User: The target is a mono/diheme cytochrome c family protein from Burkholderiales.

Target sequence: MDLRAAALTLLLGAALPGGAVAQQAPAADAAARVELGRRTYTGTCARCHGLNLVTSGIGFDLRTFPQNDRERFERSVTQGLRAMPALGGALTPEQLDALWAYIGAVNGWKP

Starting nanobody binder, numbered sequentially: QVKLQESGGGLVQPGGSLRLSCASSVPVSSLYAMGWYRQAPGKQRELVAGIFDNGNTNYADSVKGRFTISRDDAKNTVFLQMNSLTTEDTAVYYCNAVKDIGNVGEEYWGQGTQVTVSS

Computed backbone of the complex, before any changes:
């Protein structure tokens, strides 16, 4: 058995993932993330937190959520908090990241 | 898939009233939520009012007490009653509908209707 032949197969696999994900259009990726966040928020969060973050008084006013506390946001969404149910089983990691991006877009957060 | 047609916009004096209508091509009872947004020149589009399938509503702070969203399932229509209008309410008003598809909301938009509040 030739170990060099096996290494050639691994090299082909390694060349594809990193190079292909190198962000062909970073602004387009950011816009797509915000859009996924909007759709996820609207379908999952808005009944309690209001369409477009405009609270009806049922959920916390997410327009006031601090930009520097992403860890608390993710913990609260995935594990729940008081009357808010745990949503970790219902949301993918990509959707959770996208929710954060959407909230940032509505709130005008800067990088 | 969902087509929305707004009507009822126009020119009105301060203190006046308008009622906007949004007709849906599908039963409004099949929609998760409907809402009215507005956009003034140079401003971000903002929610004015929303209504969910369970009857819950939400309103922007600037319109509470003056505007009322309602729906009429028999007419497949959502309304926005706008009272005590001020020049700050001048904007293009857009109807929005939401279909719940799994854990995401798919949104549909009308083309907008102009509301102008001016002496």
């Amino acid at each position: 058995m030739d170990l060099r032949a096996a290494a050639l197969t691994l090299l082909l696999g390694a060349a594809l993932p990193g190079g292909a994900v190198a962000q062909q259009a970073p602004a387009a990726d950011a816009a797509a993330r915000v859009e996924l966040g909007r759709r996820t928020y609207t379908g999952t969060c808005a009944r309690c937190h209001g369409l477009n973050l405009v609270t009806s008084g049922i959920g916390f006013d997410l327009r006031t959520f601090p930009q520097n506390d992403r860890e608390r946001f993710e913990r609260s969404v995935t594990q729940g908090l008081r009357a808010m149910p745990a949503l970790g089983g219902a949301l993918t990691p990509e959707q959770l990241d996208a929710l954060w991006a959407y909230i940032g877009a509505v709130n005008g957060w800067k990088p | 898939q969902v087509k929305l047609q707004e009507s009822g916009g126009g020119l009105v004096q301060p203190g006046g009233s308008l009622r906007l209508s949004c007709a849906s091509s599908v039963p409004v009872s099949s929609l998760y939520a409907m809402g009215w947004y507005r956009q003034a020149p140079g401003k971000q589009r903002e929610l004015v009012a929303g209504i969910f399938d369970n009857g819950n509503t939400n309103y922007a702070d600037s319109v509470k007490g003056r505007f009322t969203i309602s729906r009429d399932d028999a007419k497949n229509t959502v309304f926005l009653q706008m009272n005590s209008l001020t020049t700050e309410d001048t904007a293009v008003y857009y109807c929005n509908a939401v279909k719940d598809i799994g854990n995401v909301g798919e949104e549909y938009w009308g083309q907008g209707t102009q509301v102008t509040v001016s002496s």

Every structure and outcome here is computed, and none is measured.

In the first trial, might changing the binder's Phe52 to Arg weaken binding?

Reply: Yes, poorer binding is expected. Phe52, in CDR2, rests against the target's Ala46, Arg47 and Leu51. Arginine instead touches target Ala90, with the binder in a different pose. A positive charge probably suits this largely nonpolar patch beside Arg47 poorly. The starting design remains the reference.

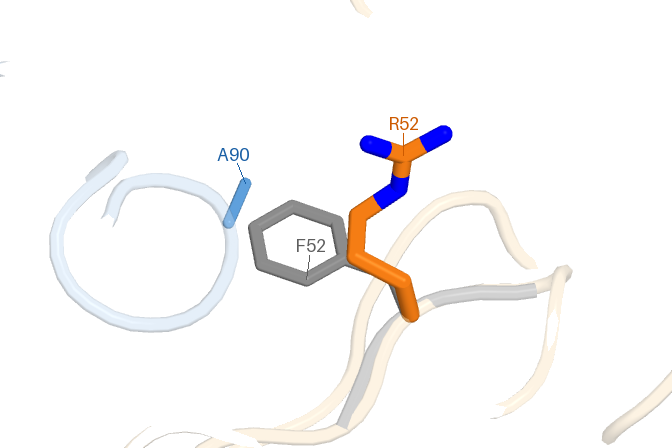
Phe52 to Arg near target Ala90, with the old binder overlaid on the new pose (old side chain gray, new orange, target residues blue). The close-ups each come from a single predicted structure, whose polar contacts are dashed; the description keeps to bonds found in a majority of the models.

User: Say whether Tyr32 to Phe with Asn58 to Val hurts or helps.

Reply: The pair is predicted to help and becomes the reference. In CDR1, Phe32 keeps tyrosine's packing on target Arg47 without its hydrogen bond. In CDR2, Val58 still touches target Ser56 but gives up a hydrogen bond to the backbone of target Val54. Binder Glu106 also gains a salt bridge to target Arg39. This trial alone cannot divide the credit.

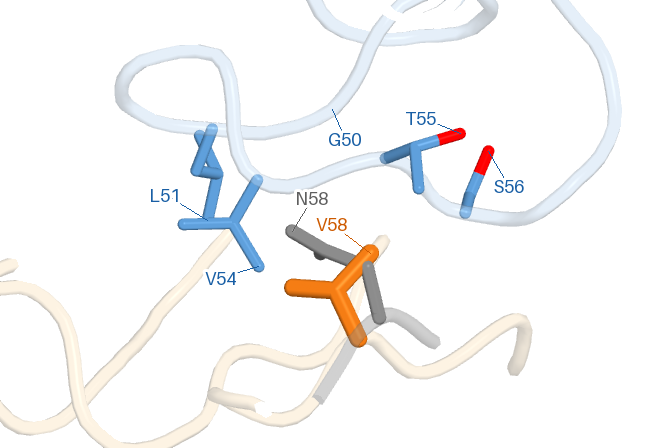
Asn58 to Val beside target Leu51, Val54 and Ser56.

User: What happens to affinity with Gly50 to Tyr and Phe52 to Val?

Reply: Predicted affinity falls sharply, and no reliable pose emerges. In CDR2, Gly50 only grazes target Leu51, so tyrosine may crowd it, while valine may be too short to cover Phe52's patch. Either could be responsible.

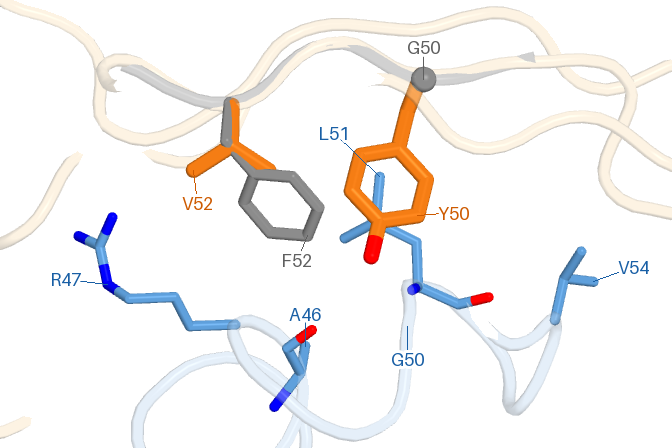
Gly50 to Tyr and Phe52 to Val, overlaid on the reference pose near target Ala46, Arg47 and Leu51.

User: With Asp53 to Asn and Tyr59 to Asp, is binding tighter or looser than the reference?

Reply: Much looser, the model predicts. Binder Asp53 forms a salt bridge with target Arg47, whereas neutral asparagine holds no steady contact. Its CDR2 neighbor at 59 goes from brushing target Val54 to brushing Ala30 and Ala31 in a different pose. The lost charge pair is a plausible cause, though not an isolated one.

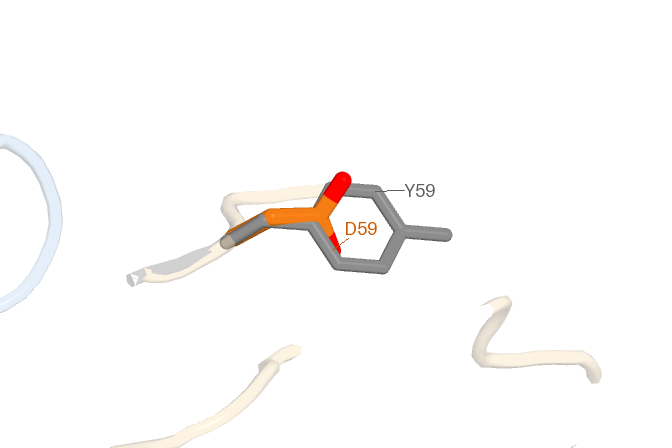
Tyr59 to Asp, with the old binder overlaid on the new pose and no target residue close enough to draw.

User: Identify the impact of Phe32 to Tyr on binding strength.

Reply: Computed binding strength decreases. The restored hydroxyl hydrogen-bonds to the backbone of target Arg47, but binder Glu106 loses its salt bridge to target Arg39. This reversal shows that phenylalanine contributes in its own right, and that an added hydrogen bond need not improve a design.

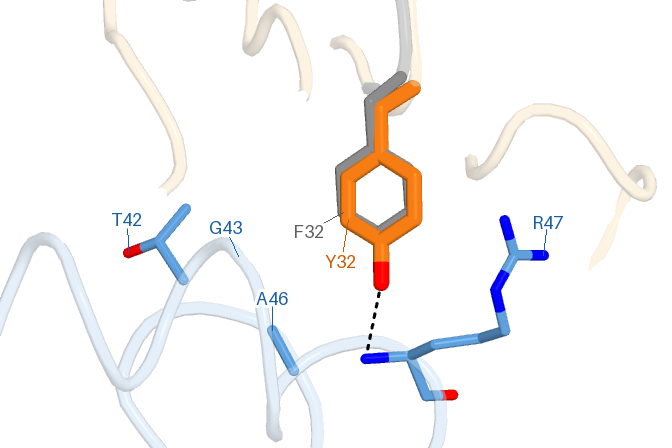
Phe32 to Tyr beside target Thr42, Ala46 and Arg47.

User: Would Glu107 to Tyr be worth keeping?

Reply: No, predicted binding declines steeply. Glu107, in CDR3, pairs with target Arg38, and the tyrosine variant finds no dependable pose. An uncharged ring apparently cannot replace that salt bridge.

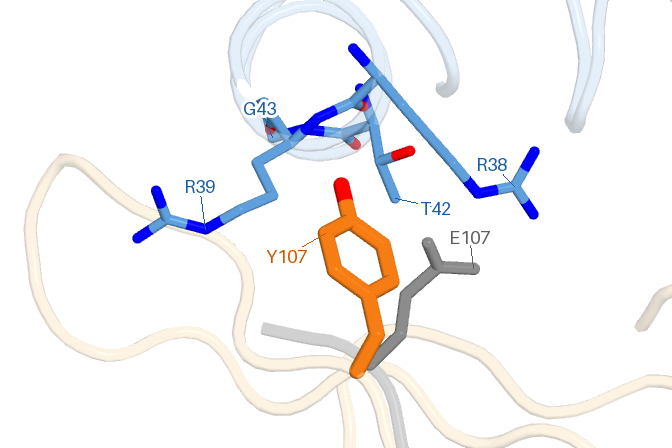
Glu107 to Tyr, overlaid on the reference pose near target Arg38 and Arg39.

User: Might Phe32 to His with Gly105 to Pro bind more poorly?

Reply: Yes, far poorer binding is expected, with no convincing pose. Histidine puts a more polar ring where Phe32 meets target Arg47. Gly105, in CDR3, makes a backbone-to-backbone hydrogen bond with target Arg39, which proline's rigid ring and missing amide hydrogen could disrupt. Their effects cannot be separated.

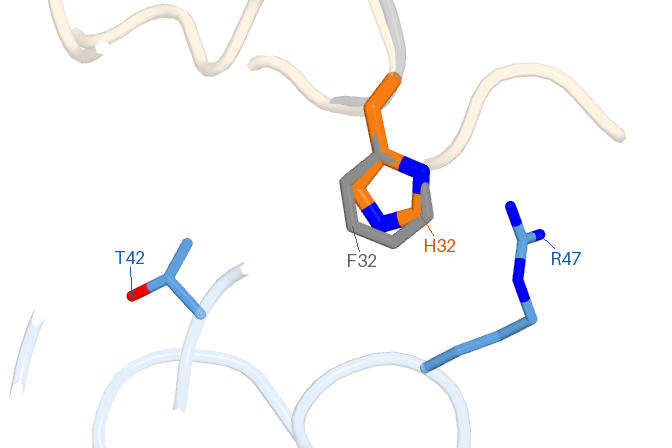
Phe32 to His, overlaid on the reference pose near target Thr42 and Arg47.

User: Does Asn54 to Lys hurt or help?

Reply: It hurts in the prediction. Asn54, in CDR2, has only marginal contact with target Arg47. With lysine the binder docks differently, placing the new positive charge near target Arg63. Repulsion may contribute.

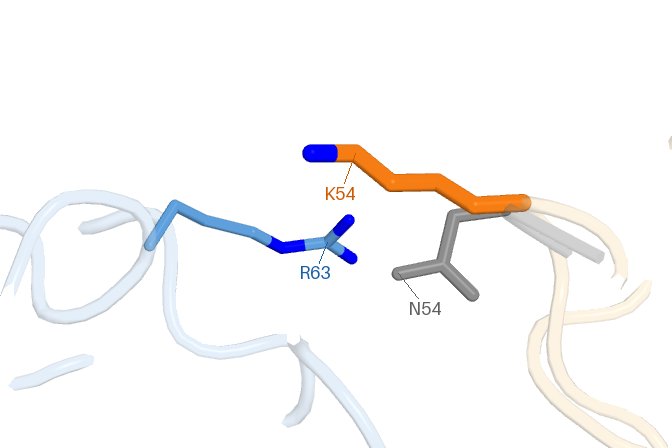
Asn54 to Lys near target Arg63, with the old binder overlaid on the new pose.

User: What happens to affinity when Gly105 to Ala is introduced?

Reply: Modelled affinity falls. Alanine keeps the backbone bond to target Arg39 and adds contact with target Thr42, yet binder Glu106 loses its salt bridge. Even a methyl group may be enough to disturb this stretch of CDR3.

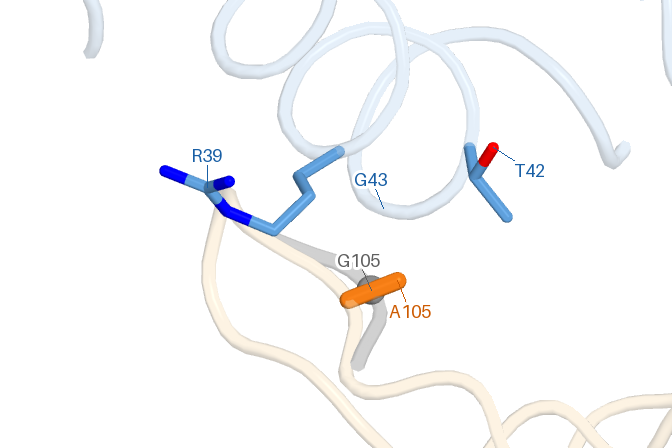
Gly105 to Ala beside target Arg39, Thr42 and Gly43.

User: Does the Asp53 to Pro variant bind more tightly or more loosely?

Reply: It is predicted to bind far more loosely, with no trustworthy pose. Proline removes the charge that pairs with target Arg47 and also constrains the CDR2 backbone, and both may matter.

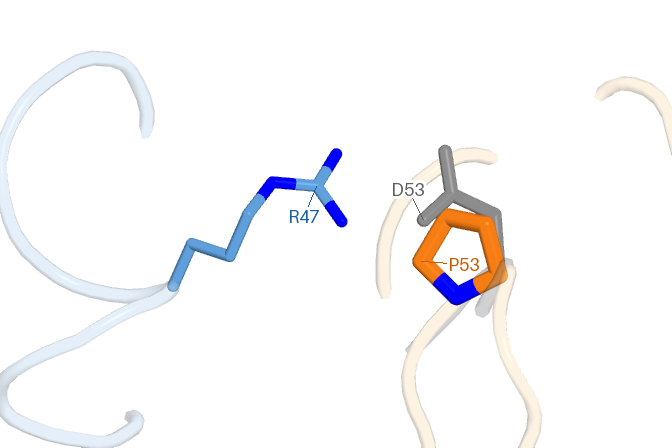
Asp53 to Pro, overlaid on the reference pose near target Arg47.

User: Identify the impact of Asn54 to Leu.

Reply: Predicted binding strength decreases greatly. Leucine skims target Arg47 just as asparagine does, so the local contacts do not explain it, although binder Glu106 loses its bridge to target Arg39. Since both charged and nonpolar replacements fare worse, asparagine may support the loop's shape.

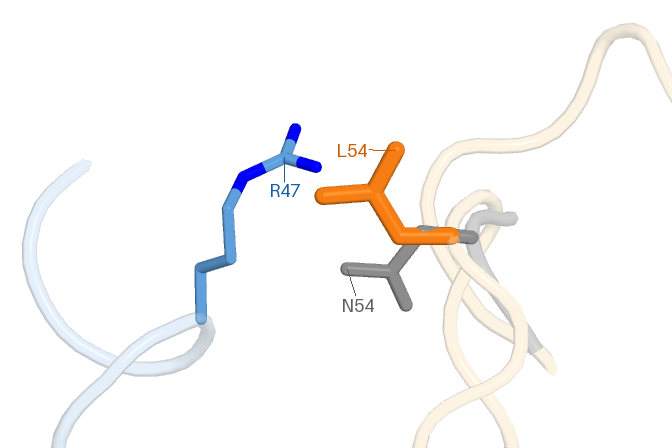
Asn54 to Leu beside target Arg47.

User: If Val98 to Leu were adopted, would it be worth keeping?

Reply: No, computed binding declines severely. Val98, in CDR3, sits against target Thr42, and with leucine the model cannot place the binder confidently. The longer side chain may not fit.

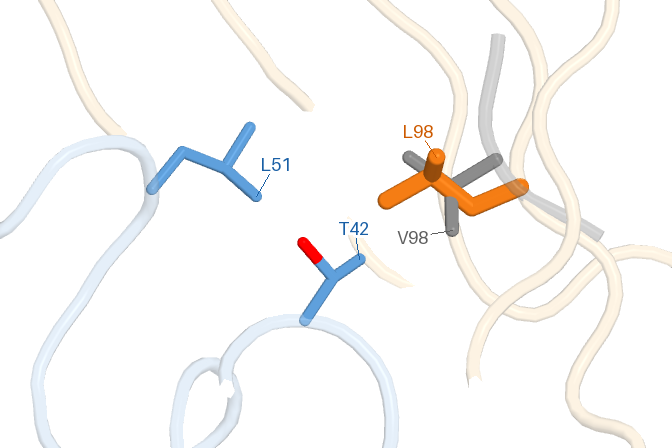
Val98 to Leu near target Thr42 and Leu51.

User: Might Asp100 to Ser bind more poorly?

Reply: No, it is expected to bind better, and it becomes the reference. Asp100, in CDR3, only brushes target Gly43, and serine makes no lasting contact. No new contact explains the gain, but shedding a charge with no partner on the target may help.

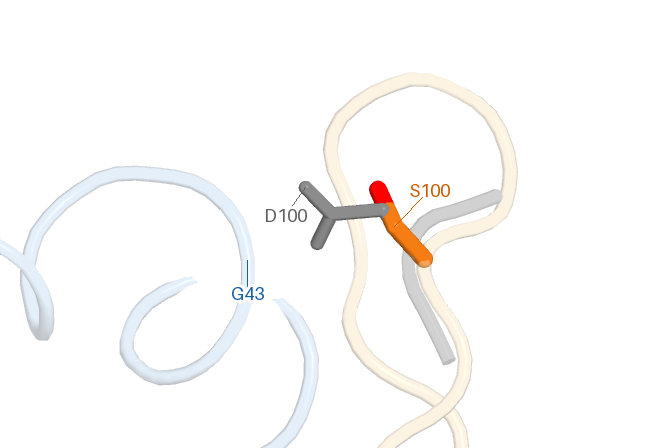
Asp100 to Ser near target Gly43.

User: Say whether Val98 to Thr hurts or helps.

Reply: It hurts badly in the model. Contact with target Thr42 disappears and the pose shifts. Threonine is about valine's size but swaps a methyl for a hydroxyl. Together with the leucine result, this suggests the site needs both compactness and nonpolar character.

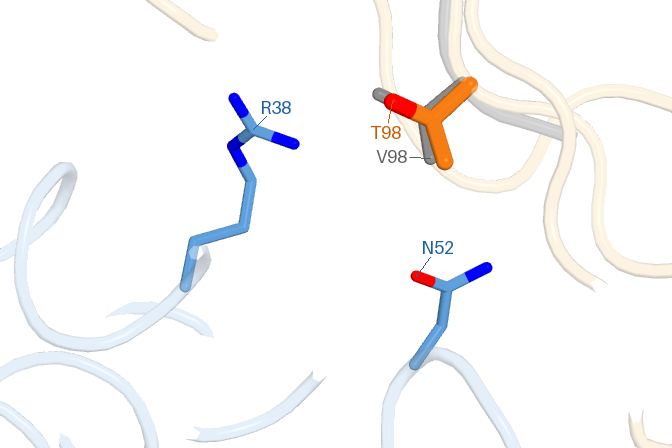
Val98 to Thr near target Arg38 and Asn52, with the old binder overlaid on the new pose.

User: What happens to affinity with Asp53 to Ser and Val104 to Ile?

Reply: Predicted affinity drops steeply, and the pose becomes unreliable. Serine cannot form the salt bridge to target Arg47, while isoleucine adds bulk where Val104, in CDR3, leans on target Arg39. The result fits the other Asp53 trials, but isoleucine's share is unknown.

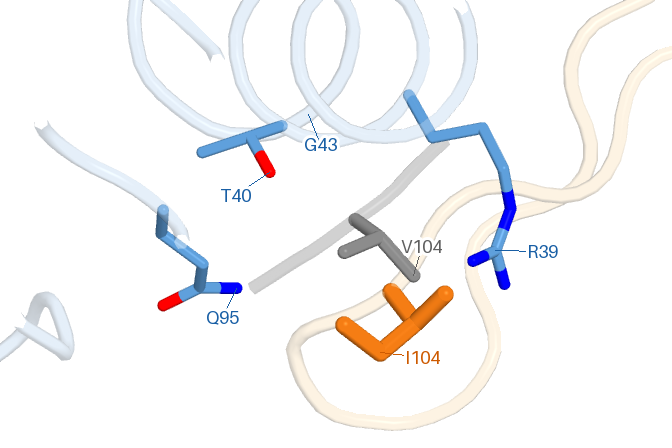
Val104 to Ile, overlaid on the reference pose near target Arg39, Thr40 and Gln95.

User: With Gly50 to Glu and Phe52 to Val, is binding tighter or looser than the reference?

Reply: Far looser binding is predicted, without a credible pose. Glutamate brings charge and bulk toward target Leu51, and valine removes the ring covering target Ala46, Arg47 and Leu51. Both Gly50 trials include Val52, so neither establishes that glycine is required.

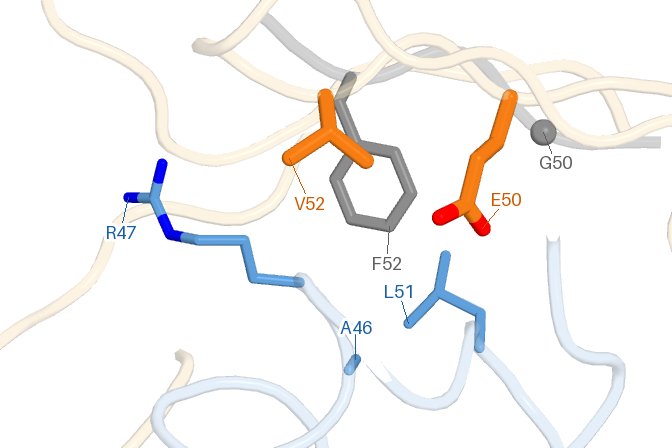
Gly50 to Glu and Phe52 to Val near target Ala46, Arg47 and Leu51.

User: Identify the impact of Gly105 to Phe.

Reply: Modelled binding strength decreases sharply, and no pose is well supported. Glycine lets the binder's backbone reach that of target Arg39. Alanine costs something here and phenylalanine much more, which suggests little room for a side chain.

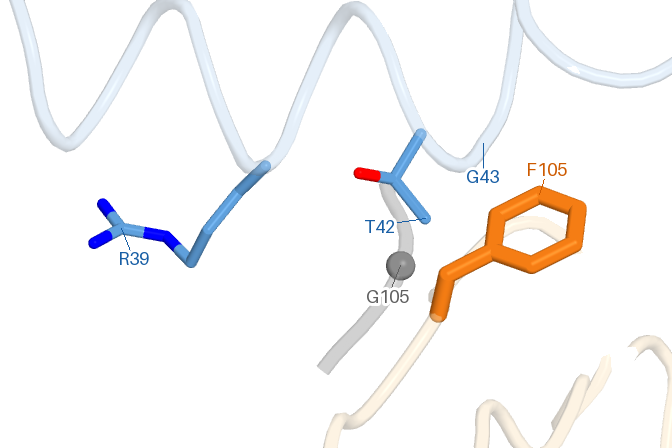
Gly105 to Phe near target Arg39, Thr42 and Gly43.

User: Which design is best overall, and what does this target want from a binder?

Reply: The best carries Tyr32 to Phe, Asn58 to Val and Asp100 to Ser. It is predicted to bind far better than the starting design, with moderate confidence in the interface.

Final sequence: QVKLQESGGGLVQPGGSLRLSCASSVPVSSLFAMGWYRQAPGKQRELVAGIFDNGNTVYADSVKGRFTISRDDAKNTVFLQMNSLTTEDTAVYYCNAVKSIGNVGEEYWGQGTQVTVSS

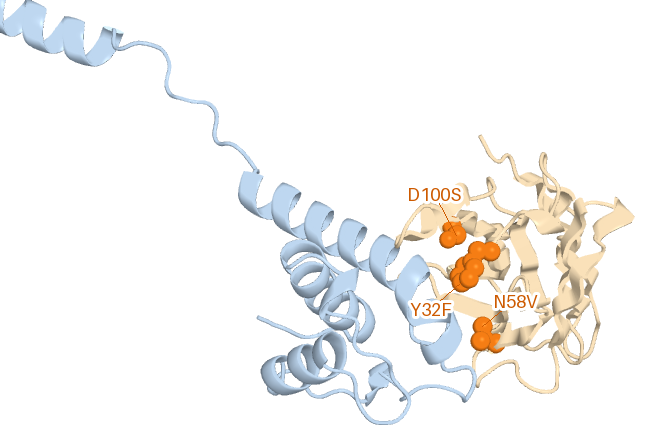
The final complex, with the target pale blue, the binder pale orange and the side chains that differ from the start as orange spheres.

The predictions favor acidic binder residues facing the target's helical arginines: Asp53 for Arg47, Glu107 for Arg38 and Glu106 for Arg39, although Glu106 is never substituted itself. They also favor the binder's Phe32 and Phe52 rings around target Arg47, compact nonpolar Val98 against target Thr42, and Gly105 for the close backbone approach to target Arg39. At the binder's edge, they prefer asparagine at 54 and serine over aspartate at 100.

Other contacts are present but not tested individually. Binder Leu47 and Val58 cover the target loop around Leu51, and binder Val104 rests on target Arg39. Binder Tyr37 hydrogen-bonds to target Arg38, and binder Asn103 to target Thr44, Ala90 and Gln95.

The predictions argue against removing the paired acids, placing positive charge at binder positions 52 or 54, restoring the hydroxyl at 32, making 98 larger or more polar, and adding a side chain at 105.